# Minibinder edits against a Pseudoalteromonas AHH domain-containing protein

The target is an AHH domain-containing protein from Pseudoalteromonas.

Target sequence: MRSVKFGLMAYSRYAASAEKATLEQLLEEKHRPQRMTRYMSATGAGKKPPNTATHAIVSGTHELAKAARKILAKFKIRIDDPANGVYLPKNGNYIPHPAMPDASNHAKIHTELYYLNITNQLALANTRSECALILQAIATSLQNGVYGY

Starting binder: MSEKEGRELVREARRLTRRMVRKGAAKQTIQMLIGAFEHFVNQYRKTHPDVVRKLRRLIRILRRLLPKA

The predicted pose of the binder on its target:
């Protein structure tokens, strides 16, 4: 209870700061999975289920995600914003996962086709809200096991 | 979900749908949006009937963009 309230306040400050950040600052921000998990736990995604990983839809480090990171930065979406996060089963040992029985295997999705699909789909956005909705659609597709990788 | 958040969801879903109609999109992208909107319909079926009704209309529009099966 108390940690959820503090997490929501911390998320609010994190998200608000994006409006003040330069493009360079947003692109240089390092992905911190624990930070993303904290913000997801305090918002709509809820508590992280056991035996899952917190997956960044747009990778914070991979070279093939560079264009997608630029799209997030353009729309002032920080790399650890819950909009960029989704819980997936850690690996094949936890599939089917009881909380997400159709979800894709986090250990298997990091392919060149994955990065291309993310970039091409996010490039369709003209506004921050459209970008966030596309991210949500990607997250839903990953959890339903139907995202192409 | 608040009433404001519901209106915002429909507004953004409609904007994306209109863009797909005007510019076209890959089949896989249209299917992804249909799947996401169906997920929202299922999630909000009992609590937000106006949002659900509007999303179902957008799903019908998107389905018309797909080639015949």
């Amino acid at each position: 209870m108390r940690s959820v309230k503090f997490g929501l306040m911390a998320y609010s400050r994190y998200a608000a700061s994006a409006e003040k950040a330069t493009l360079e600052q947003l692109l240089e921000e390092k992905h911190r999975p624990q930070r993303m998990t904290r913000y997801m736990s305090a918002t709509g995604a809820g508590k992280k289920p056991p035996n899952t990983a917190t997956h960044a839809i747009v990778s914070g480090t991979h070279e093939l995600a560079k264009a997608a990171r630029k799209i997030l930065a353009k729309f002032k979406i920080r790399i650890d914003d819950p909009a960029n996060g989704v819980y997936l089963p850690k690996n094949g040992n936890y599939i089917p996962h009881p909380a997400m029985p159709d979800a894709s295997n986090h250990a298997k999705i990091h392919t060149e086709l994955y990065y291309l699909n993310i970039t091409n789909q996010l490039a369709l956005a003209n506004t921050r809200s459209e970008c966030a909705l596309i991210l949500q659609a990607i997250a839903t597709s990953l959890q339903n096991g139907v995202y192409g990788y | 979900m608040s009433e404001k958040e519901g209106r915002e969801l429909v507004r953004e879903a409609r904007r994306l749908t209109r863009r797909m109609v005007r510019k076209g999109a890959a089949k896989q992208t249209i299917q992804m949006l249909i799947g996401a909107f169906e997920h929202f319909v299922n999630q909000y079926r009992k609590t937000h009937p106006d949002v659900v009704r509007k999303l179902r209309r957008l799903i019908r529009i998107l389905r018309r963009l797909l080639p015949k099966a």

All structures and binding effects described here are computational predictions, with no experimental measurement behind them.

## Design 1: E12A

With E12A, predicted binding to the target rises. Glu12, on the binder's first helix, rests against the target's Ser129 but brings its negative charge close to the target's Glu130. Ala12 keeps the Ser129 contact and also settles against Glu130. The likely benefit is that a small, neutral side chain removes the repulsion. This design becomes the baseline.

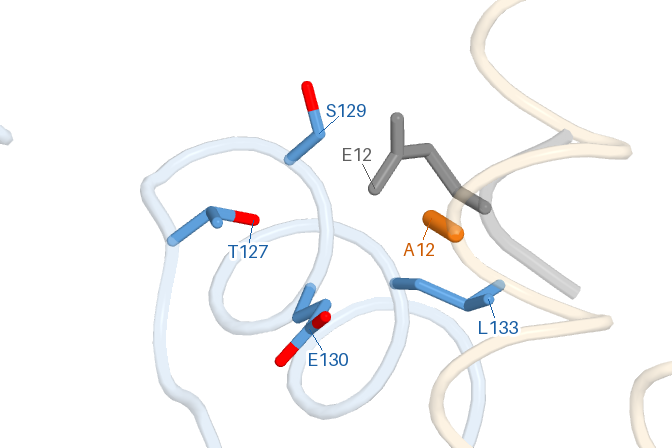
E12A, with the old side chain in gray, the new one in orange, and target residues Thr127, Ser129, Glu130 and Leu133 in blue. Dashes in these pictures mark polar contacts in a single prediction; the text counts only contacts that most of the models share.

## Design 2: R19K

Our model suggests that R19K has little effect on recognition of the target. The binder's Arg19, on the first helix, hydrogen-bonds to the backbone of the target's Leu124, lies against Asn126 and forms a salt bridge with Glu130. Lysine keeps both polar interactions, which may be why it is tolerated. The Asn126 contact goes, as does one between binder Met32 and target Tyr147. The baseline keeps arginine.

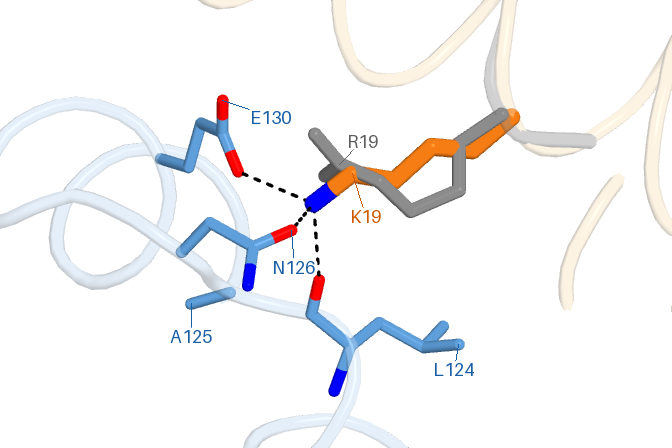
R19K beside target residues Leu124, Asn126 and Glu130.

## Design 3: L9S and M20Y

L9S with M20Y against the baseline: a large advantage to the baseline in predicted binding. Both first-helix positions only graze the target, position 9 at Leu133 and position 20 at Leu124, with the tyrosine also brushing Ile134. Binder Glu8 gains a contact with target Ser129. These small changes do not explain the loss, and neither edit can be blamed alone. Both are dropped.

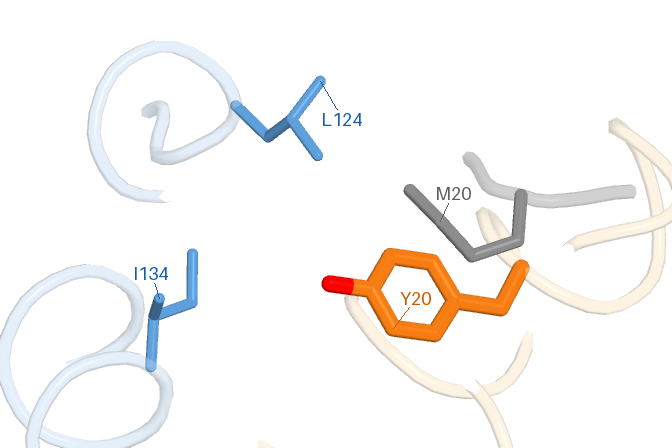
M20Y with target residues Leu124 and Ile134.

## Design 4: R15K

When you put R15K into the binder, predicted affinity holds about steady. Arg15, on the first helix, only skims the target's Thr127 and Glu130. Lysine makes firmer contact with Glu130, while binder Met32 loses touch with target Tyr147. Keeping a long, positive side chain near the acid plausibly makes this a mild change. The baseline stays as it is.

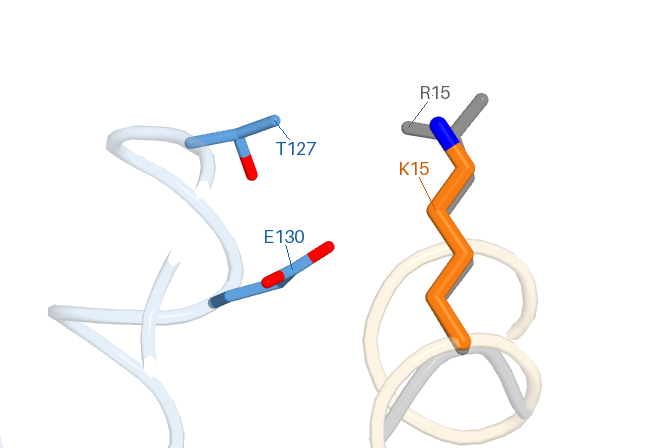
R15K near target residues Thr127 and Glu130.

## Design 5: T29D

Introducing T29D leaves the binder's computed affinity essentially unchanged. Thr29, on the second helix, makes glancing contact with the target's Gln121 and Leu124. Aspartate forms a hydrogen bond to Gln121, but binder Met32 and Phe40 lose their contacts with target Tyr147 and Leu133, respectively. The gain and the losses may cancel. The edit is not kept.

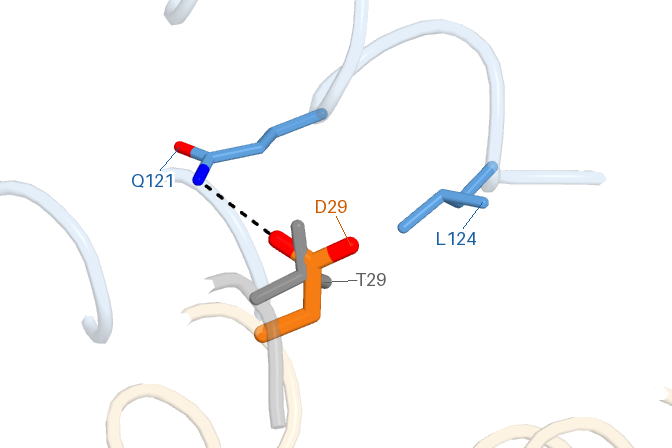
T29D with target residues Gln121 and Leu124.

## Design 6: L16F

L16F, placed in the baseline, appears unfavorable to predicted binding. Leu16, on the binder's first helix, nestles among the target's Glu130, Leu133 and Ile134. Phenylalanine keeps these neighbors and also reaches Leu124, so lost contacts are not the explanation. A flat, rigid ring may fit this largely hydrophobic patch less well than a branched leucine. Leu16 stays.

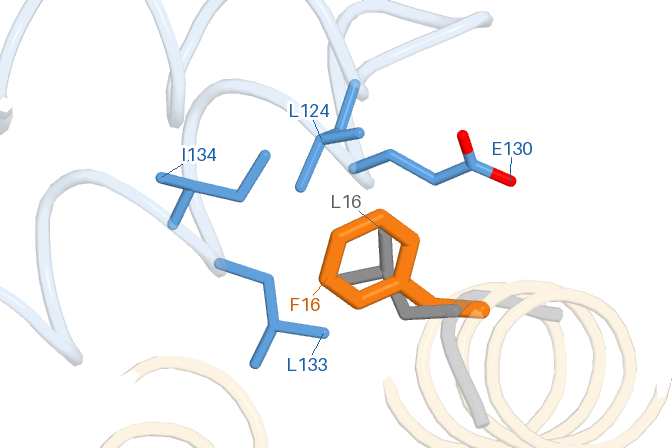
L16F among target residues Leu124, Glu130, Leu133 and Ile134.

## Design 7: L16M

Given L16M, modelled binding drops. Methionine still meets the target's Glu130 and Ile134 but gives up leucine's contact with Leu133. Both side chains are hydrophobic and similar in size, which suggests that shape matters here: leucine's forked tip may cover the patch better than an unbranched chain. The edit is discarded.

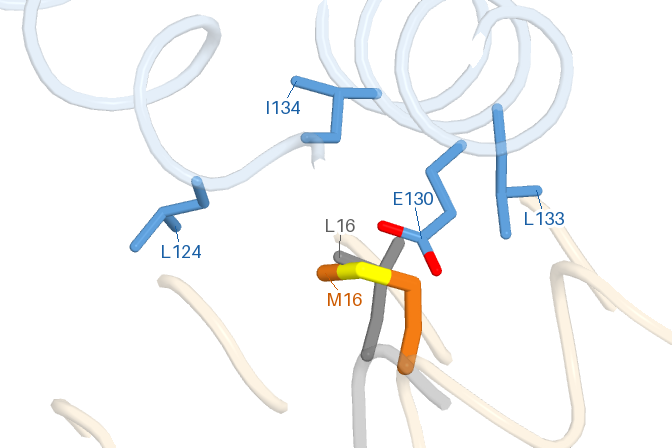
L16M with target residues Leu124, Glu130, Leu133 and Ile134.

## Design 8: R19P and Q28E

Our model suggests that R19P and Q28E together hinder recognition of the target. Pro19 loses arginine's hydrogen bond to the target's Leu124, its contact with Asn126 and its salt bridge with Glu130. On the binder's second helix, Glu28 loses glutamine's faint contact with target Val146 and Gly148. Binder Met32 and Phe40 also part from target Tyr147 and Leu133, respectively. The missing polar interactions and proline's tendency to break helices are plausible causes, though this design does not separate the edits. Neither is kept.

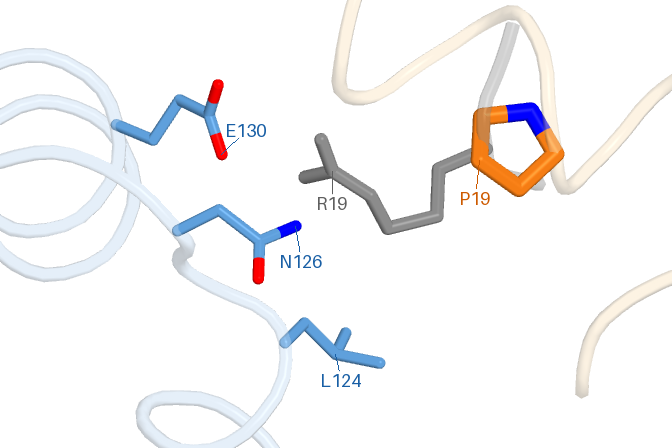
R19P beside target residues Leu124, Asn126 and Glu130.

## Design 9: A12F

A12F against the baseline: predicted binding strongly favors the baseline. Where alanine sits against the target's Ser129 and Glu130, phenylalanine lies on Glu130, Leu133 and Ile134. Binder Leu16 loses exactly those partners and instead meets target Leu124, which also gains a backbone hydrogen bond from binder Arg15 and a contact with binder Arg19. The ring seems to push Leu16 off its patch. Ala12 stays.

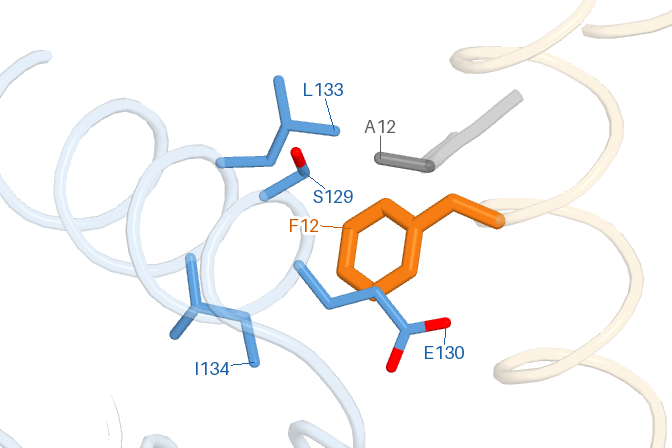
A12F with target residues Ser129, Glu130, Leu133 and Ile134.

## Design 10: M32L

When you put M32L into the binder, predicted affinity rises. On the second helix, methionine and leucine contact the same target residues: Gln121, Ala137, Ile138 and Tyr147. The contacts alone therefore do not explain the gain. Leucine is less flexible and may give up less freedom on settling into this mostly hydrophobic site. The new baseline carries E12A and M32L.

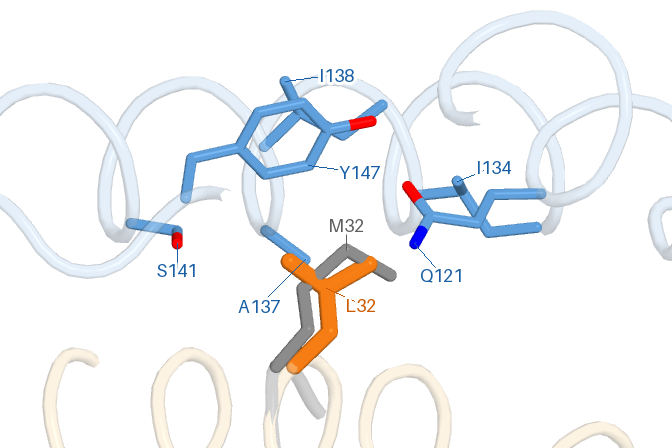
M32L among target residues Gln121, Ala137, Ile138 and Tyr147.

## Design 11: L16Y

Introducing L16Y sharply decreases the binder's predicted affinity. Tyrosine keeps the target's Glu130 and Ile134 as neighbors but trades Leu133 for Leu124. Binder Ala12 loses target Glu130, binder Met20 loses target Leu124, and binder His39 shifts from target Thr140 to Gln136. A bulky ring with a polar tip probably fits poorly and unsettles the surrounding interface. The baseline is retained.

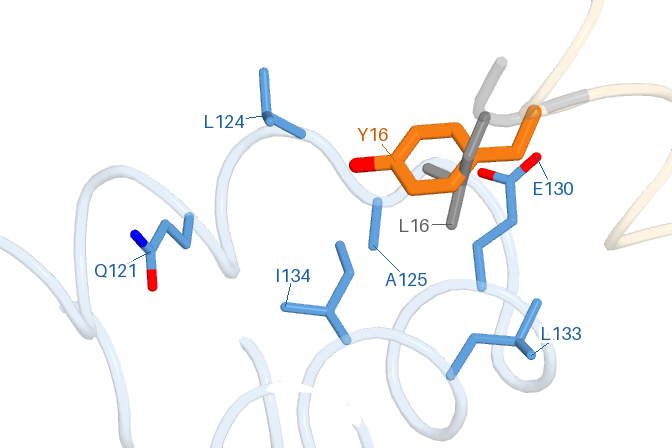
L16Y with target residues Leu124, Glu130, Leu133 and Ile134.

## Design 12: F40P

In the baseline, F40P appears highly unfavorable to modelled binding. The binder's Phe40 leans on the target's Gln136, whereas proline makes no lasting contact with the target. Proline also lacks the backbone NH that helical hydrogen bonding needs, so the loss could reflect a disturbed second helix as well as the missing ring. The edit is dropped.

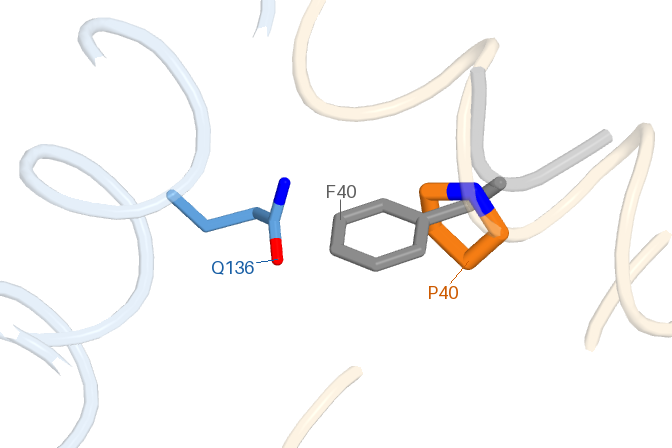
F40P beside target residue Gln136.

## Design 13: R15K and R19P

With R15K and R19P, predicted binding drops. In the current baseline, binder Arg15 and Arg19 both form salt bridges with the target's Glu130. Lys15 touches that residue without a salt bridge, and Pro19 loses its hold on target Leu124, Asn126 and Glu130. Binder Met20 also leaves target Leu124. Since R15K alone is neutral in Design 4, proline is the likelier cause, although that comparison uses an earlier baseline. Neither edit is carried forward.

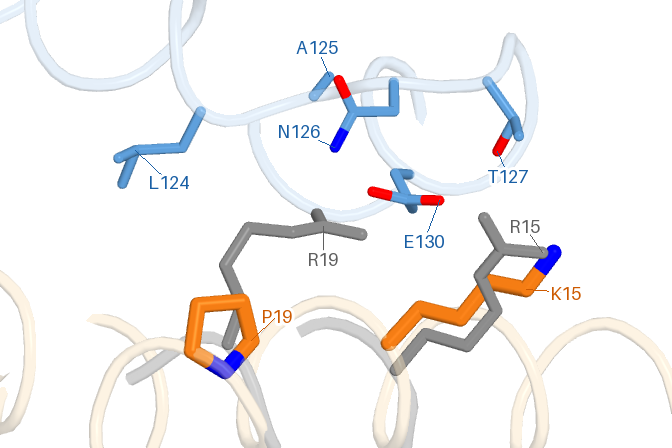
R15K and R19P with target residues Leu124, Asn126, Thr127 and Glu130.

## Design 14: L16A

Our model suggests that L16A severely hinders recognition of the target. Alanine no longer reaches the target's Leu133 or Ile134 and only grazes Glu130. Binder Met20 loses target Leu124, and binder His39 moves from target Thr140 to Gln136. Trimming leucine to a methyl group probably leaves a gap over the hydrophobic patch. The baseline keeps Leu16.

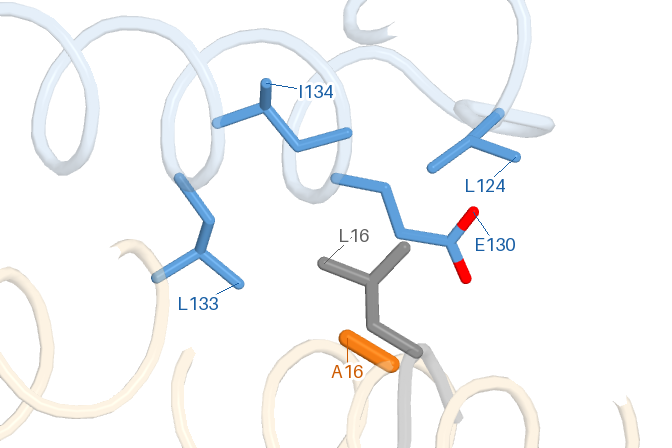
L16A facing target residues Leu124, Glu130, Leu133 and Ile134.

## Design 15: Q28E

Q28E against the baseline: roughly a tie in predicted binding. Here the binder's Gln28 just brushes the target's Asn117, and glutamate finds no stable partner, so there seems little to lose. This also points to R19P as the main problem in Design 8, though the baselines differ. The edit is not adopted.

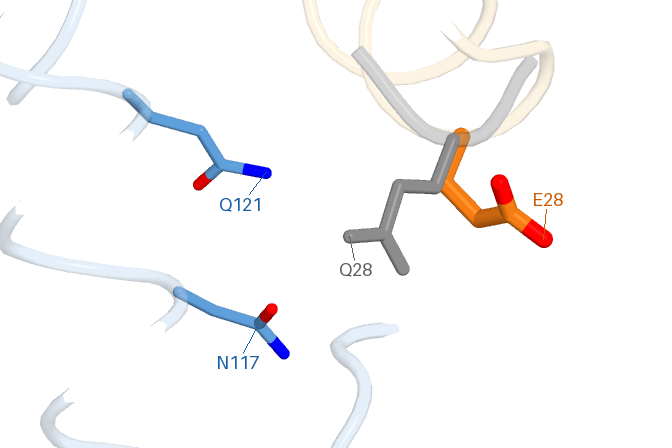
Q28E near target residues Asn117 and Gln121.

## Design 16: A36M

When you put A36M into the binder, computed affinity falls. Ala36, on the second helix, sits against the target's Ala137. Methionine keeps that contact and adds Gln136, and binder Thr29 closes on target Gln121, but binder Phe37 loses target Leu133. Facing alanines let helices approach closely, and a long side chain may disturb that fit. Ala36 stays.

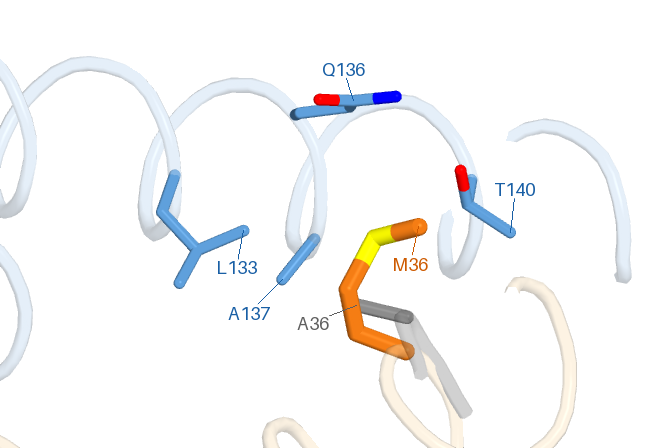
A36M with target residues Leu133, Gln136, Ala137 and Thr140.

## Design 17: Q28S and L33M

Introducing Q28S and L33M increases the binder's predicted affinity. On the second helix, Leu33 has no consistent contact with the target, while Met33 reaches the target's Leu133 and Ala137. Position 28 stays marginal, its light touch moving from target Asn117 to Gln121. Binder Leu16 gains target Leu124 and binder Thr29 gains target Gln121, while binder Phe37 loses target Leu133. Methionine's added hydrophobic contact is a plausible explanation, but neither edit is tested alone. Both join the baseline.

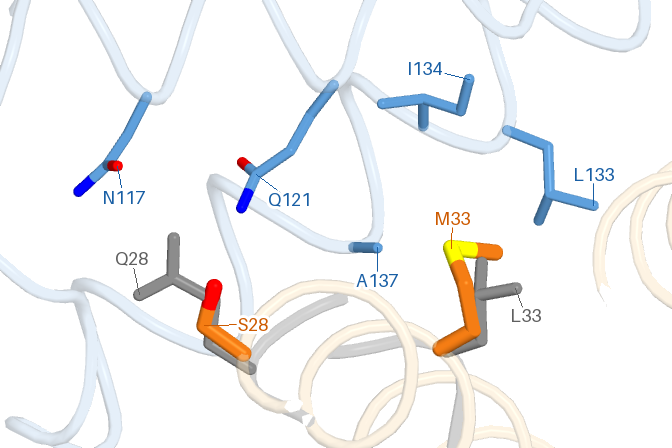
Q28S and L33M with target residues Asn117, Gln121, Leu133 and Ala137.

## Design 18: L16E

L16E, placed in the baseline, appears very unfavorable to predicted binding. The binder's Leu16 now contacts the target's Leu124, Glu130, Leu133 and Ile134. The glutamate variant cannot be placed reliably on the target, so its contacts are unknown. A negative charge among hydrophobic side chains and beside Glu130 would be expected to be costly. The edit is discarded.

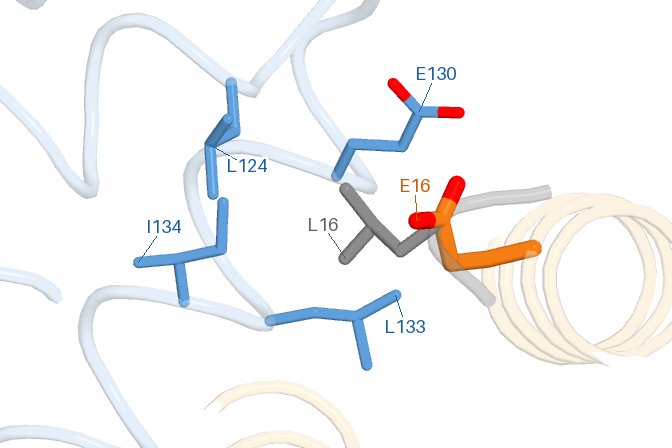
L16E with target residues Leu124, Glu130, Leu133 and Ile134.

## The resulting binder

The best overall is Design 17, which carries E12A, Q28S, M32L and L33M. It is predicted to bind far better than the starting binder, and its interface is modelled with confidence.

Final sequence: MSEKEGRELVRAARRLTRRMVRKGAAKSTIQLMIGAFEHFVNQYRKTHPDVVRKLRRLIRILRRLLPKA

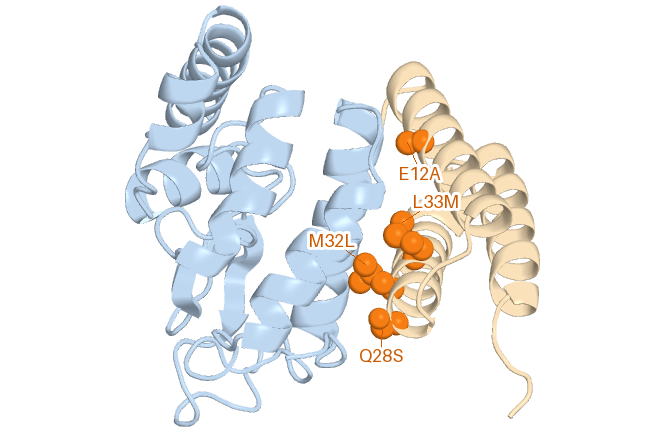
The whole final complex, with the target in pale blue, the binder in pale orange, and side chains that differ from the start as orange spheres.

## What this target wants from a binder

The predictions favor closely fitted hydrophobic side chains on two binder helices, covering the target's surface around Leu133, Ile134, Ala137 and Ile138. At binder position 16, leucine outperforms every alternative tried, whether smaller, aromatic, unbranched or charged. Leucine is also preferred to methionine at 32. Met33 adds contact and is favored together with Ser28, while binder Phe40 rests on target Leu133 and Gln136.

Around the target's Glu130, the predictions favor a small, neutral residue at binder position 12 and a long, positive one at 19, where either arginine or lysine supplies the salt bridge and the hydrogen bond to the target's Leu124 backbone.

They argue against acids at binder positions 12 and 16, bulky replacements for the alanines at 12 and 36, proline at 19 or 40, and the pairing of L9S with M20Y. Fit seems to matter more than reach: L16F and A36M each touch more of the target, yet both lower predicted binding.